Mutating a nanobody against a Chryseobacterium DUF4279 protein

The site on this DUF4279 domain-containing protein from Chryseobacterium posed a mixed chemical problem. Its strands presented aromatic and aliphatic side chains, while lysines and acidic residues lay among them and in the adjoining loops. A nanobody had to cover the greasy parts without stranding the charges.

Target sequence: MTEYILKIEASKQFFPQITSVLGIEPSKTDYAWELSIKENDEVFTKAIPYFISLIEHKRSELEKIGITGGSVSVWLYKVYIGQCNMEFSPAEMKLLSDHDITLCVSCWEDVKDDQVEKNR

Starting nanobody: EVQLQASGGGLVQAGGSLRLSCAASGSGYSFIIMAWYRQSPGKERELVAKSILGVLSYADSVKGRFTISNDAAKNTVDLQMNSLKPEDTAVYYCNARAVRTGIGNHRQEDVWGQGTQVTVSS

In silico complex, binder last:
Amino acid sequence: MTEYILKIEASKQFFPQITSVLGIEPSKTDYAWELSIKENDEVFTKAIPYFISLIEHKRSELEKIGITGGSVSVWLYKVYIGQCNMEFSPAEMKLLSDHDITLCVSCWEDVKDDQVEKNR
Amino acid sequence: EVQLQASGGGLVQAGGSLRLSCAASGSGYSFIIMAWYRQSPGKERELVAKSILGVLSYADSVKGRFTISNDAAKNTVDLQMNSLKPEDTAVYYCNARAVRTGIGNHRQEDVWGQGTQVTVSS
Repeated sequence: MTEYILKIEASKQFFPQITSVLGIEPSKTDYAWELSIKENDEVFTKAIPYFISLIEHKRSELEKIGITGGSVSVWLYKVYIGQCNMEFSPAEMKLLSDHDITLCVSCWEDVKDDQVEKNR
Repeated sequence: EVQLQASGGGLVQAGGSLRLSCAASGSGYSFIIMAWYRQSPGKERELVAKSILGVLSYADSVKGRFTISNDAAKNTVDLQMNSLKPEDTAVYYCNARAVRTGIGNHRQEDVWGQGTQVTVSS
């Protein structure tokens, strides 16, 4: 099971402005502005190009409110059984690099392997 | 710091229903796995139900009787227990596996709530 998150770190007072600039409502605004794409969403396999498409023509507007490349990251959460296989194309890596966006990956093995041995 | 608060236990007649609730607190975390476990005296703690990124699964002993529900926006997971049997008598624990997020500051946590007693009388 996999989830991609576009994460924009900013002071909470700027979250409405980020929404306005990008033209899309966030999934979560706890301590950062976050847009989530989960497995089975229509854009899941295109999450990185999609996130870049939201930002690439809005960089000037984001910079006016203090959002720089260092404030923007993409997160991949993966929960797996047995094998954890991932591929990132050269095109996807180039998109991230050209926009100075870090890809953060957090992988977790399913609880099933923890039930007998790790719960003791 | 992540903390879990479980509530909703109690005494119920066989065939009855009970709803447990687990609320997670903490800022800067994404909750990846949320689960309910139970432990009867003299037995190992066993998985009852889990939510992995909103995808639900159940132990065979509770399928069709128990329902887990997840509210990711509120960081809550509830367990609706129907058609309760004396064998369901246990201390019920909620568990969360969470990721503290920040570039260069990733941390995974495995957190347990305090138990809540469920007693099913015949």

All structures and binding effects here were computed, and none is an experimental finding. Numbering runs sequentially along each chain and follows no antibody scheme. Each trial mutated the template, meaning the best nanobody so far, and was compared with it.

Trial 1. With methionine in place of His106 in CDR3, predicted binding improved greatly. The histidine had rested on target Trp75 and Cys104; methionine kept both and also reached target Ser106. A flexible, nonpolar chain probably fitted this strand surface better than a rigid ring. Although the backbone hydrogen bond between binder Tyr29 and target Lys28 disappeared, this variant became the template.

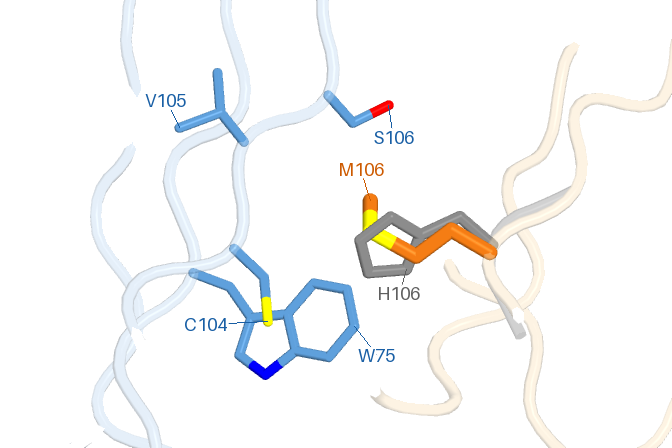
Methionine in place of His106 near target Trp75, Cys104 and Ser106, with the old side chain gray, the new one orange and target residues blue. These views use one predicted model apiece and draw its polar contacts as dashes; some don't hold up in repeat predictions, and the text doesn't count them.

Trial 2. Modeling suggested that, given glutamine in place of Thr101 in CDR3, the binder retained about the same affinity. Both residues lay against target Trp75 and hydrogen-bonded to target Lys7, so one polar group seemed to stand in for another. A backbone hydrogen bond to Lys7 was lost, and binder Lys50 gained a salt bridge to target Asp113. The template was unchanged.

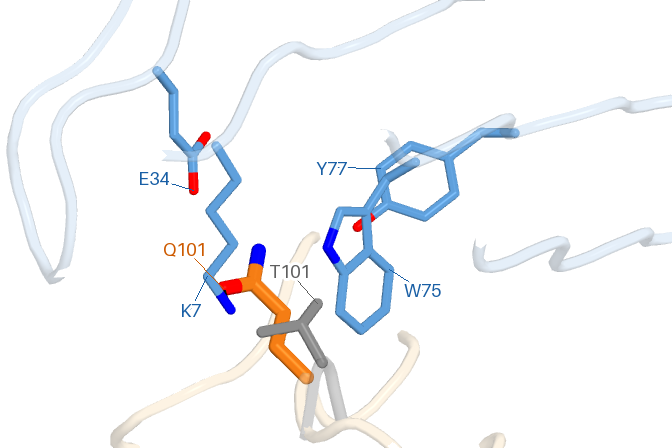
Glutamine in place of Thr101, with target Lys7, Glu34, Trp75 and Tyr77.

Trial 3. Aspartate in place of Ser30 in CDR1 made the binder more potent in the model. It preserved serine's hydrogen bond and packing with target Tyr77 and added a salt bridge to target Lys7. That pairing apparently outweighed the like charge of nearby target Glu34, along with the loss of binder Thr101's hydrogen bond to Lys7 and binder Met106's contact with target Ser106. Asp30 was carried forward.

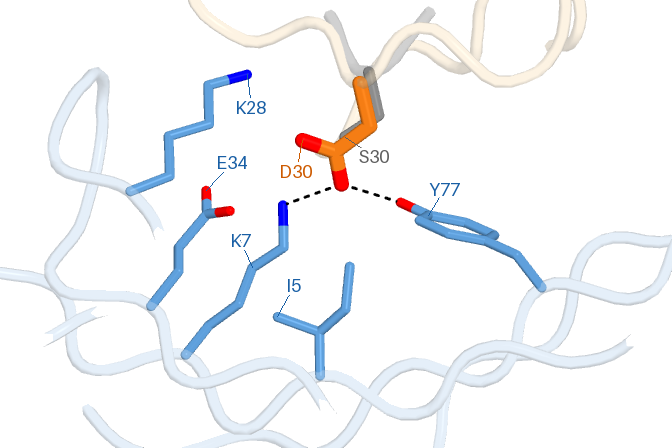
Aspartate in place of Ser30, with target Lys7, Lys28, Glu34 and Tyr77.

Trial 4. Here was glutamine in place of Thr101 again, now alongside Asp30: it was predicted to bind about as well as the template. The side chain traded target Trp75 for target Tyr31 and restored a hydrogen bond to target Lys7. Perhaps that bond was worth little once Asp30 had engaged the lysine. Threonine stayed.

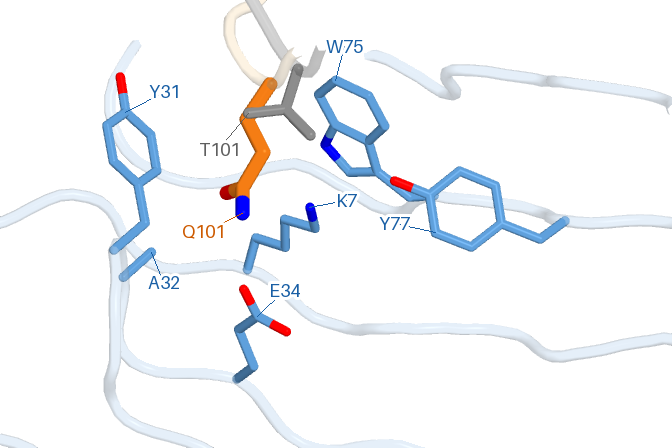
Glutamine in place of Thr101, with target Lys7, Tyr31, Trp75 and Tyr77.

Trial 5. With asparagine in place of Arg97 and alanine in place of Ile103, both in CDR3, the target was expected to be held far more weakly. Asparagine still touched target Trp108, but lacked arginine's long chain and positive charge, which generally suit an indole ring. Alanine gave up isoleucine's packing on target Thr102 and Cys104. Either shortening could have been responsible, and neither was kept.

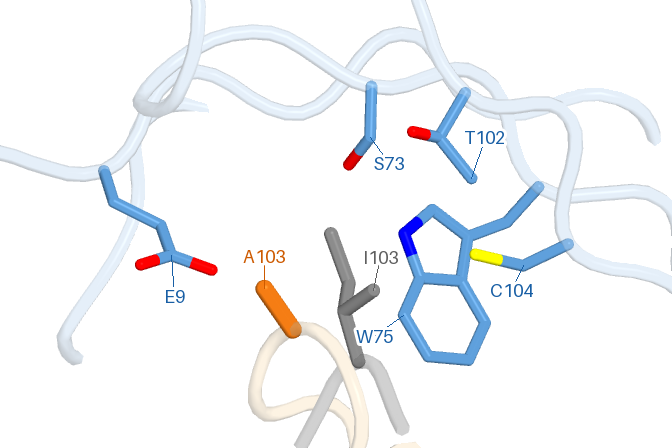
Alanine in place of Ile103, with target Trp75, Thr102 and Cys104.

Trial 6. For serine in place of Tyr58 in CDR2, together with valine in place of Glu109 in CDR3, computed binding improved. Position 58 made no lasting target contact in either form, and position 109 only grazed target Trp108, so their own contacts did not explain the result. The effect may have been indirect: binder Ile33 now met target Val79, and binder Lys50 lay against target Val111 and hydrogen-bonded to its backbone. Both mutations entered the template, their contributions unresolved.

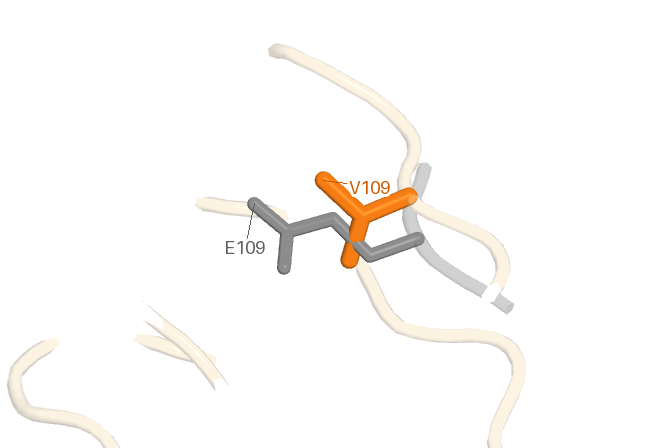
Valine in place of Glu109, with no target residue near enough to be drawn.

Trial 7. The model suggested that, on receiving tryptophan in place of Leu53 in CDR2, the binder lost much of its affinity. Leucine had nestled against target Met1, Thr2, Tyr77 and Val79, with a backbone hydrogen bond to target Lys38. Tryptophan kept all of this, reached target Glu3 and Lys78, and hydrogen-bonded to Glu3. The contacts alone gave no reason for the loss, though fitting so large a ring may have incurred strain. Leucine remained.

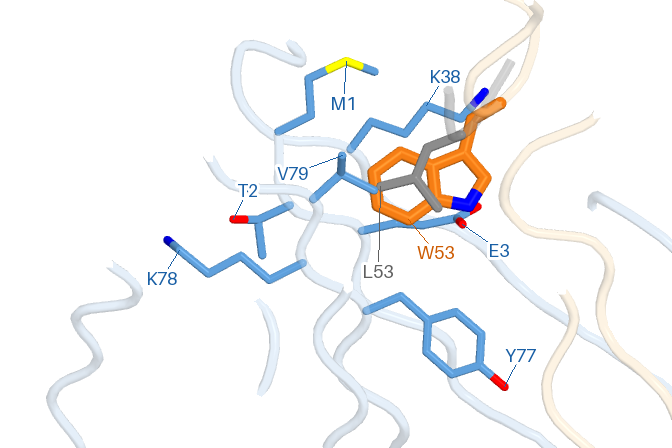
Tryptophan in place of Leu53, with target Met1, Glu3, Tyr77, Lys78 and Val79.

Trial 8. Tyrosine in place of Lys50 in CDR2, with serine in place of Val99 in CDR3, rendered the binder less potent by prediction. Tyrosine leaned on target Val111 and Lys112 but forfeited the salt bridge to target Asp110 and the hydrogen bond to Val111's backbone. Serine merely brushed target Ser106 and Trp108, which valine had covered. Lost charge pairing and lost nonpolar packing were both plausible causes, and the pair was dropped.

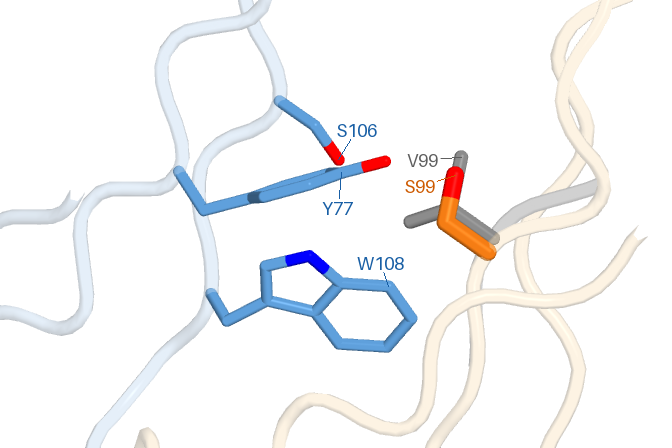
Serine in place of Val99, with target Tyr77, Ser106 and Trp108.

Trial 9. Then came serine in place of Asp30 and threonine in place of Ile103: this variant bound worse in the model. Serine held on to target Tyr77 but could not form the salt bridge to target Lys7, although binder Thr101 resumed hydrogen bonding there. Threonine kept target Thr102 and added target Cys104. Trial 3 made the missing aspartate a likely contributor, while threonine's effect remained unknown. The template stood.

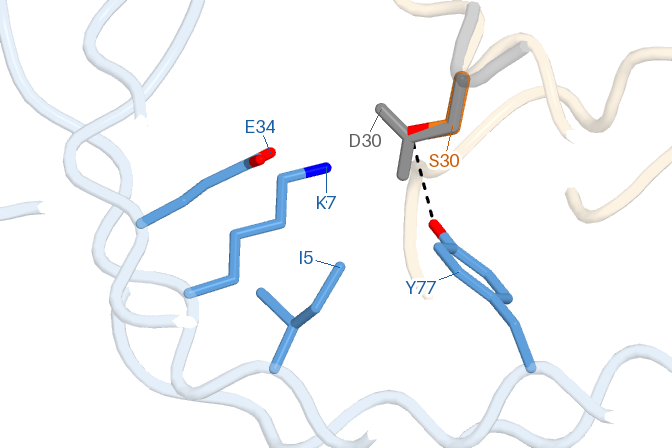
Serine in place of Asp30, with target Lys7, Glu34 and Tyr77.

Trial 10. With methionine in place of Gly28 in CDR1, the target was expected to be held about equally tightly. Methionine settled against target Tyr31, which glycine had scarcely reached, while binder Val99 lost touch with target Trp108. The new contact, out on a target loop, may have offered little net benefit. Glycine was retained.

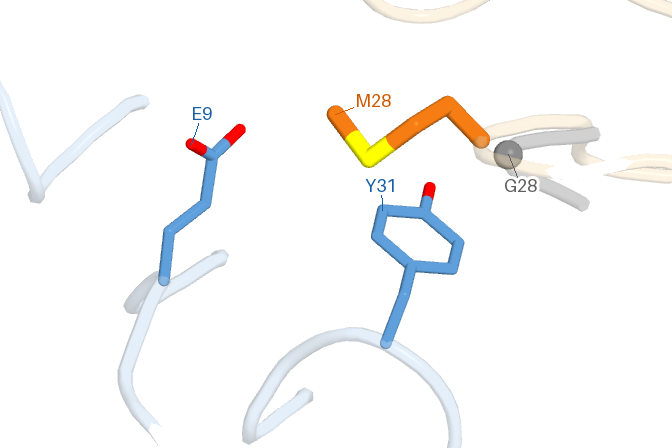
Methionine in place of Gly28, with target Glu9 and Tyr31.

Trial 11. When serine in place of Asp30 was paired with phenylalanine in place of Met106, predicted binding suffered badly. The salt bridge to target Lys7 went again. Phenylalanine occupied methionine's spot on target Trp75 and Cys104, but binder Gln108 lost its hydrogen bond to the backbone of target Cys107. The drop exceeded that of trial 9, hinting that a rigid ring fitted poorly at 106, though phenylalanine was never tested alone. Neither mutation was adopted.

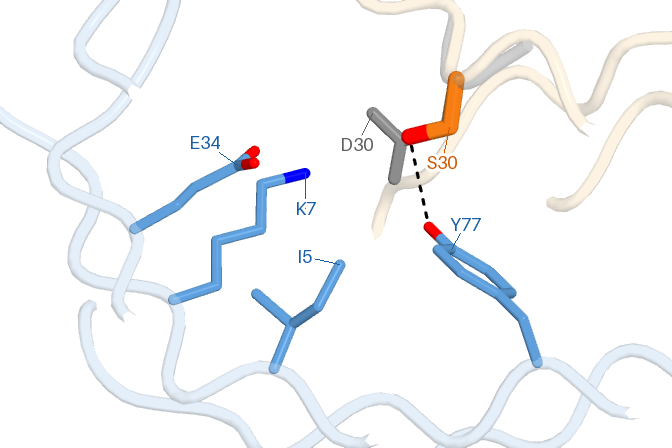
Serine in place of Asp30, with target Ile5, Lys7, Glu34 and Tyr77.

Trial 12. Modeling indicated that phenylalanine in place of Gln108 in CDR3 cost the binder affinity. Both side chains lay on target Trp108, but only glutamine could hydrogen-bond to target Ser106 and the backbone of target Cys107. This stretch of strand apparently needed a polar partner more than an aromatic one. Binder Ile33 and Val99 also lost some packing, and glutamine stayed.

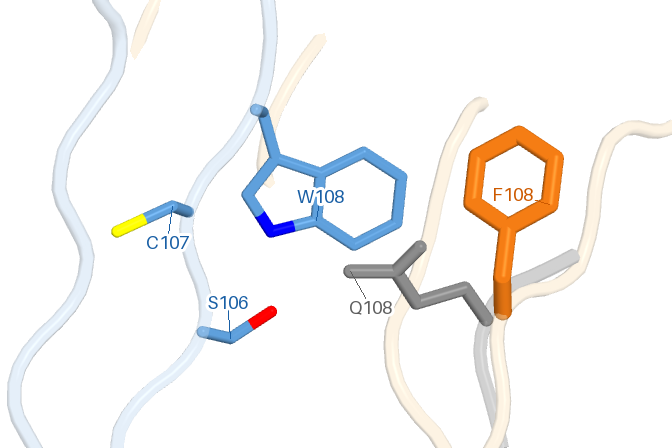
Phenylalanine in place of Gln108, with target Ser106, Cys107 and Trp108.

Trial 13. Tryptophan in place of Asp30 and valine in place of Ile32, both in CDR1, left the modeled binder far less potent. Tryptophan spread over target Glu3, Ile5, Lys28, Glu34 and Tyr77, but abandoned the salt bridge to target Lys7 and the hydrogen bond to Tyr77. The shorter valine kept target Trp108 and lost Tyr77. A bulky ring among charges and thinner packing could each have contributed. Both were discarded.

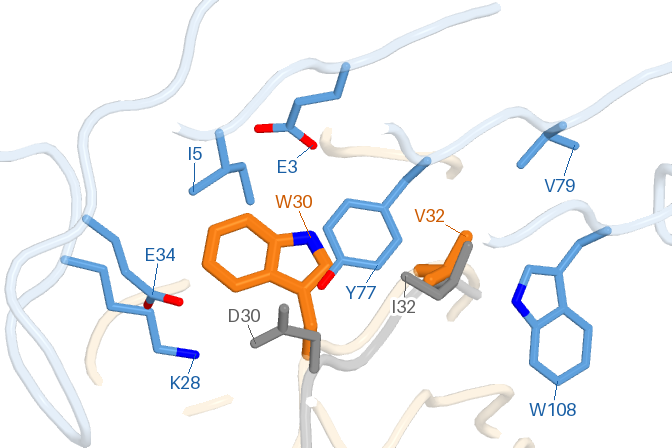
Tryptophan in place of Asp30 and valine in place of Ile32, with target Glu3, Lys28, Glu34, Tyr77 and Trp108.

Trial 14. Next was leucine in place of Lys50 with tyrosine in place of Leu53: this variant was predicted to bind far worse. Leucine still touched target Val111 but could neither bond to its backbone nor pair with target Asp110. Tyrosine gained hydrogen bonds to the backbone of target Tyr77 and Lys78 and lost the backbone bond to target Lys38. The result echoed trials 7 and 8 without separating the two causes, and the template was unchanged.

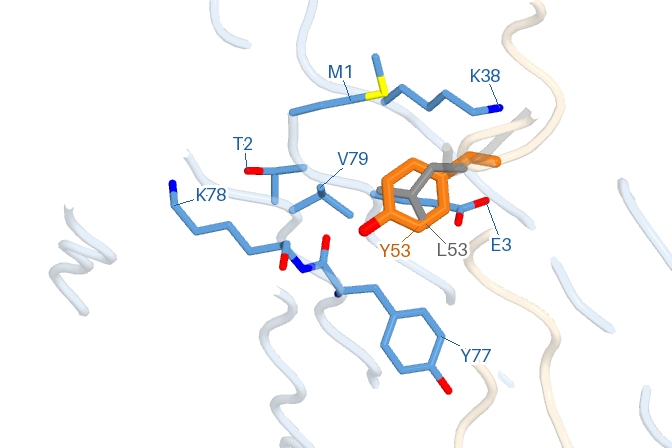
Tyrosine in place of Leu53, with target Met1, Lys38, Tyr77, Lys78 and Val79.

Trial 15. With serine in place of Gly26 in CDR1, the computed hold on the target was about as tight as before. Neither residue made sustained contact with the target, which probably explained the indifference, although binder Val99 slipped off target Trp108. Serine was not carried forward.

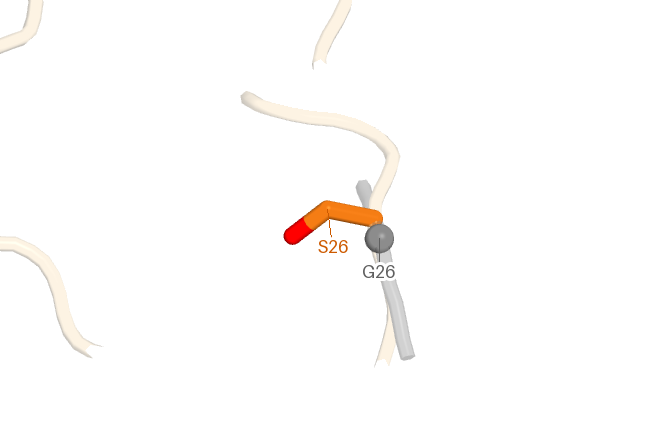
Serine in place of Gly26, with no target residue near enough to be drawn.

The best design was therefore the template from trial 6, carrying Asp30, Ser58, Met106 and Val109. It was predicted to bind far better than the starting nanobody, and its interface was modeled with confidence.

Final nanobody: EVQLQASGGGLVQAGGSLRLSCAASGSGYDFIIMAWYRQSPGKERELVAKSILGVLSSADSVKGRFTISNDAAKNTVDLQMNSLKPEDTAVYYCNARAVRTGIGNMRQVDVWGQGTQVTVSS

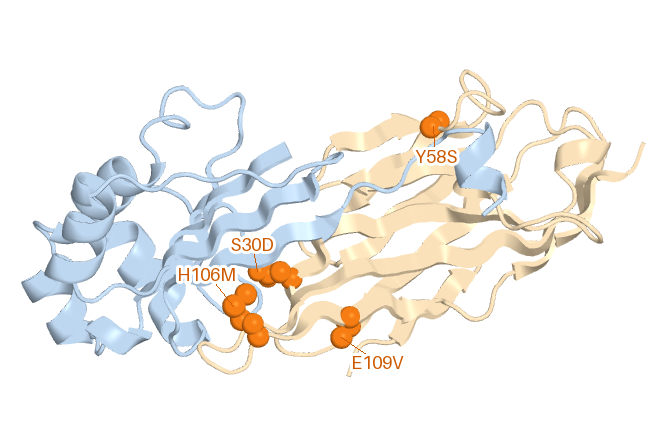
The final complex, with the target pale blue, the binder pale orange and side chains that differ from the start as orange spheres.

The predictions favored a binder that covered the target's strands with aliphatic side chains and answered particular polar groups. Single mutations gave the clearest evidence: flexible methionine at 106 over target Trp75 and Cys104, aspartate at 30 for target Lys7 and Tyr77, glutamine at 108 to hydrogen-bond with target Ser106 and Cys107, and leucine at 53 against target Met1, Tyr77 and Val79.

Paired mutations suggested, less firmly, keeping binder Lys50 opposite target Asp110, binder Ile32, Arg97 and Val99 around target Trp108, and binder Ile103 on target Thr102. Binder Ser58 and Val109 were favored together, for unclear reasons, while positions 26, 28 and 101 tolerated the substitutions tried.

The predictions argued against trimming side chains that packed on the target or giving up the salt bridges. Above all, they disfavored new aromatic rings at the interface: every variant with one at binder position 30, 50, 53, 106 or 108 fared worse, even when it touched more of the target.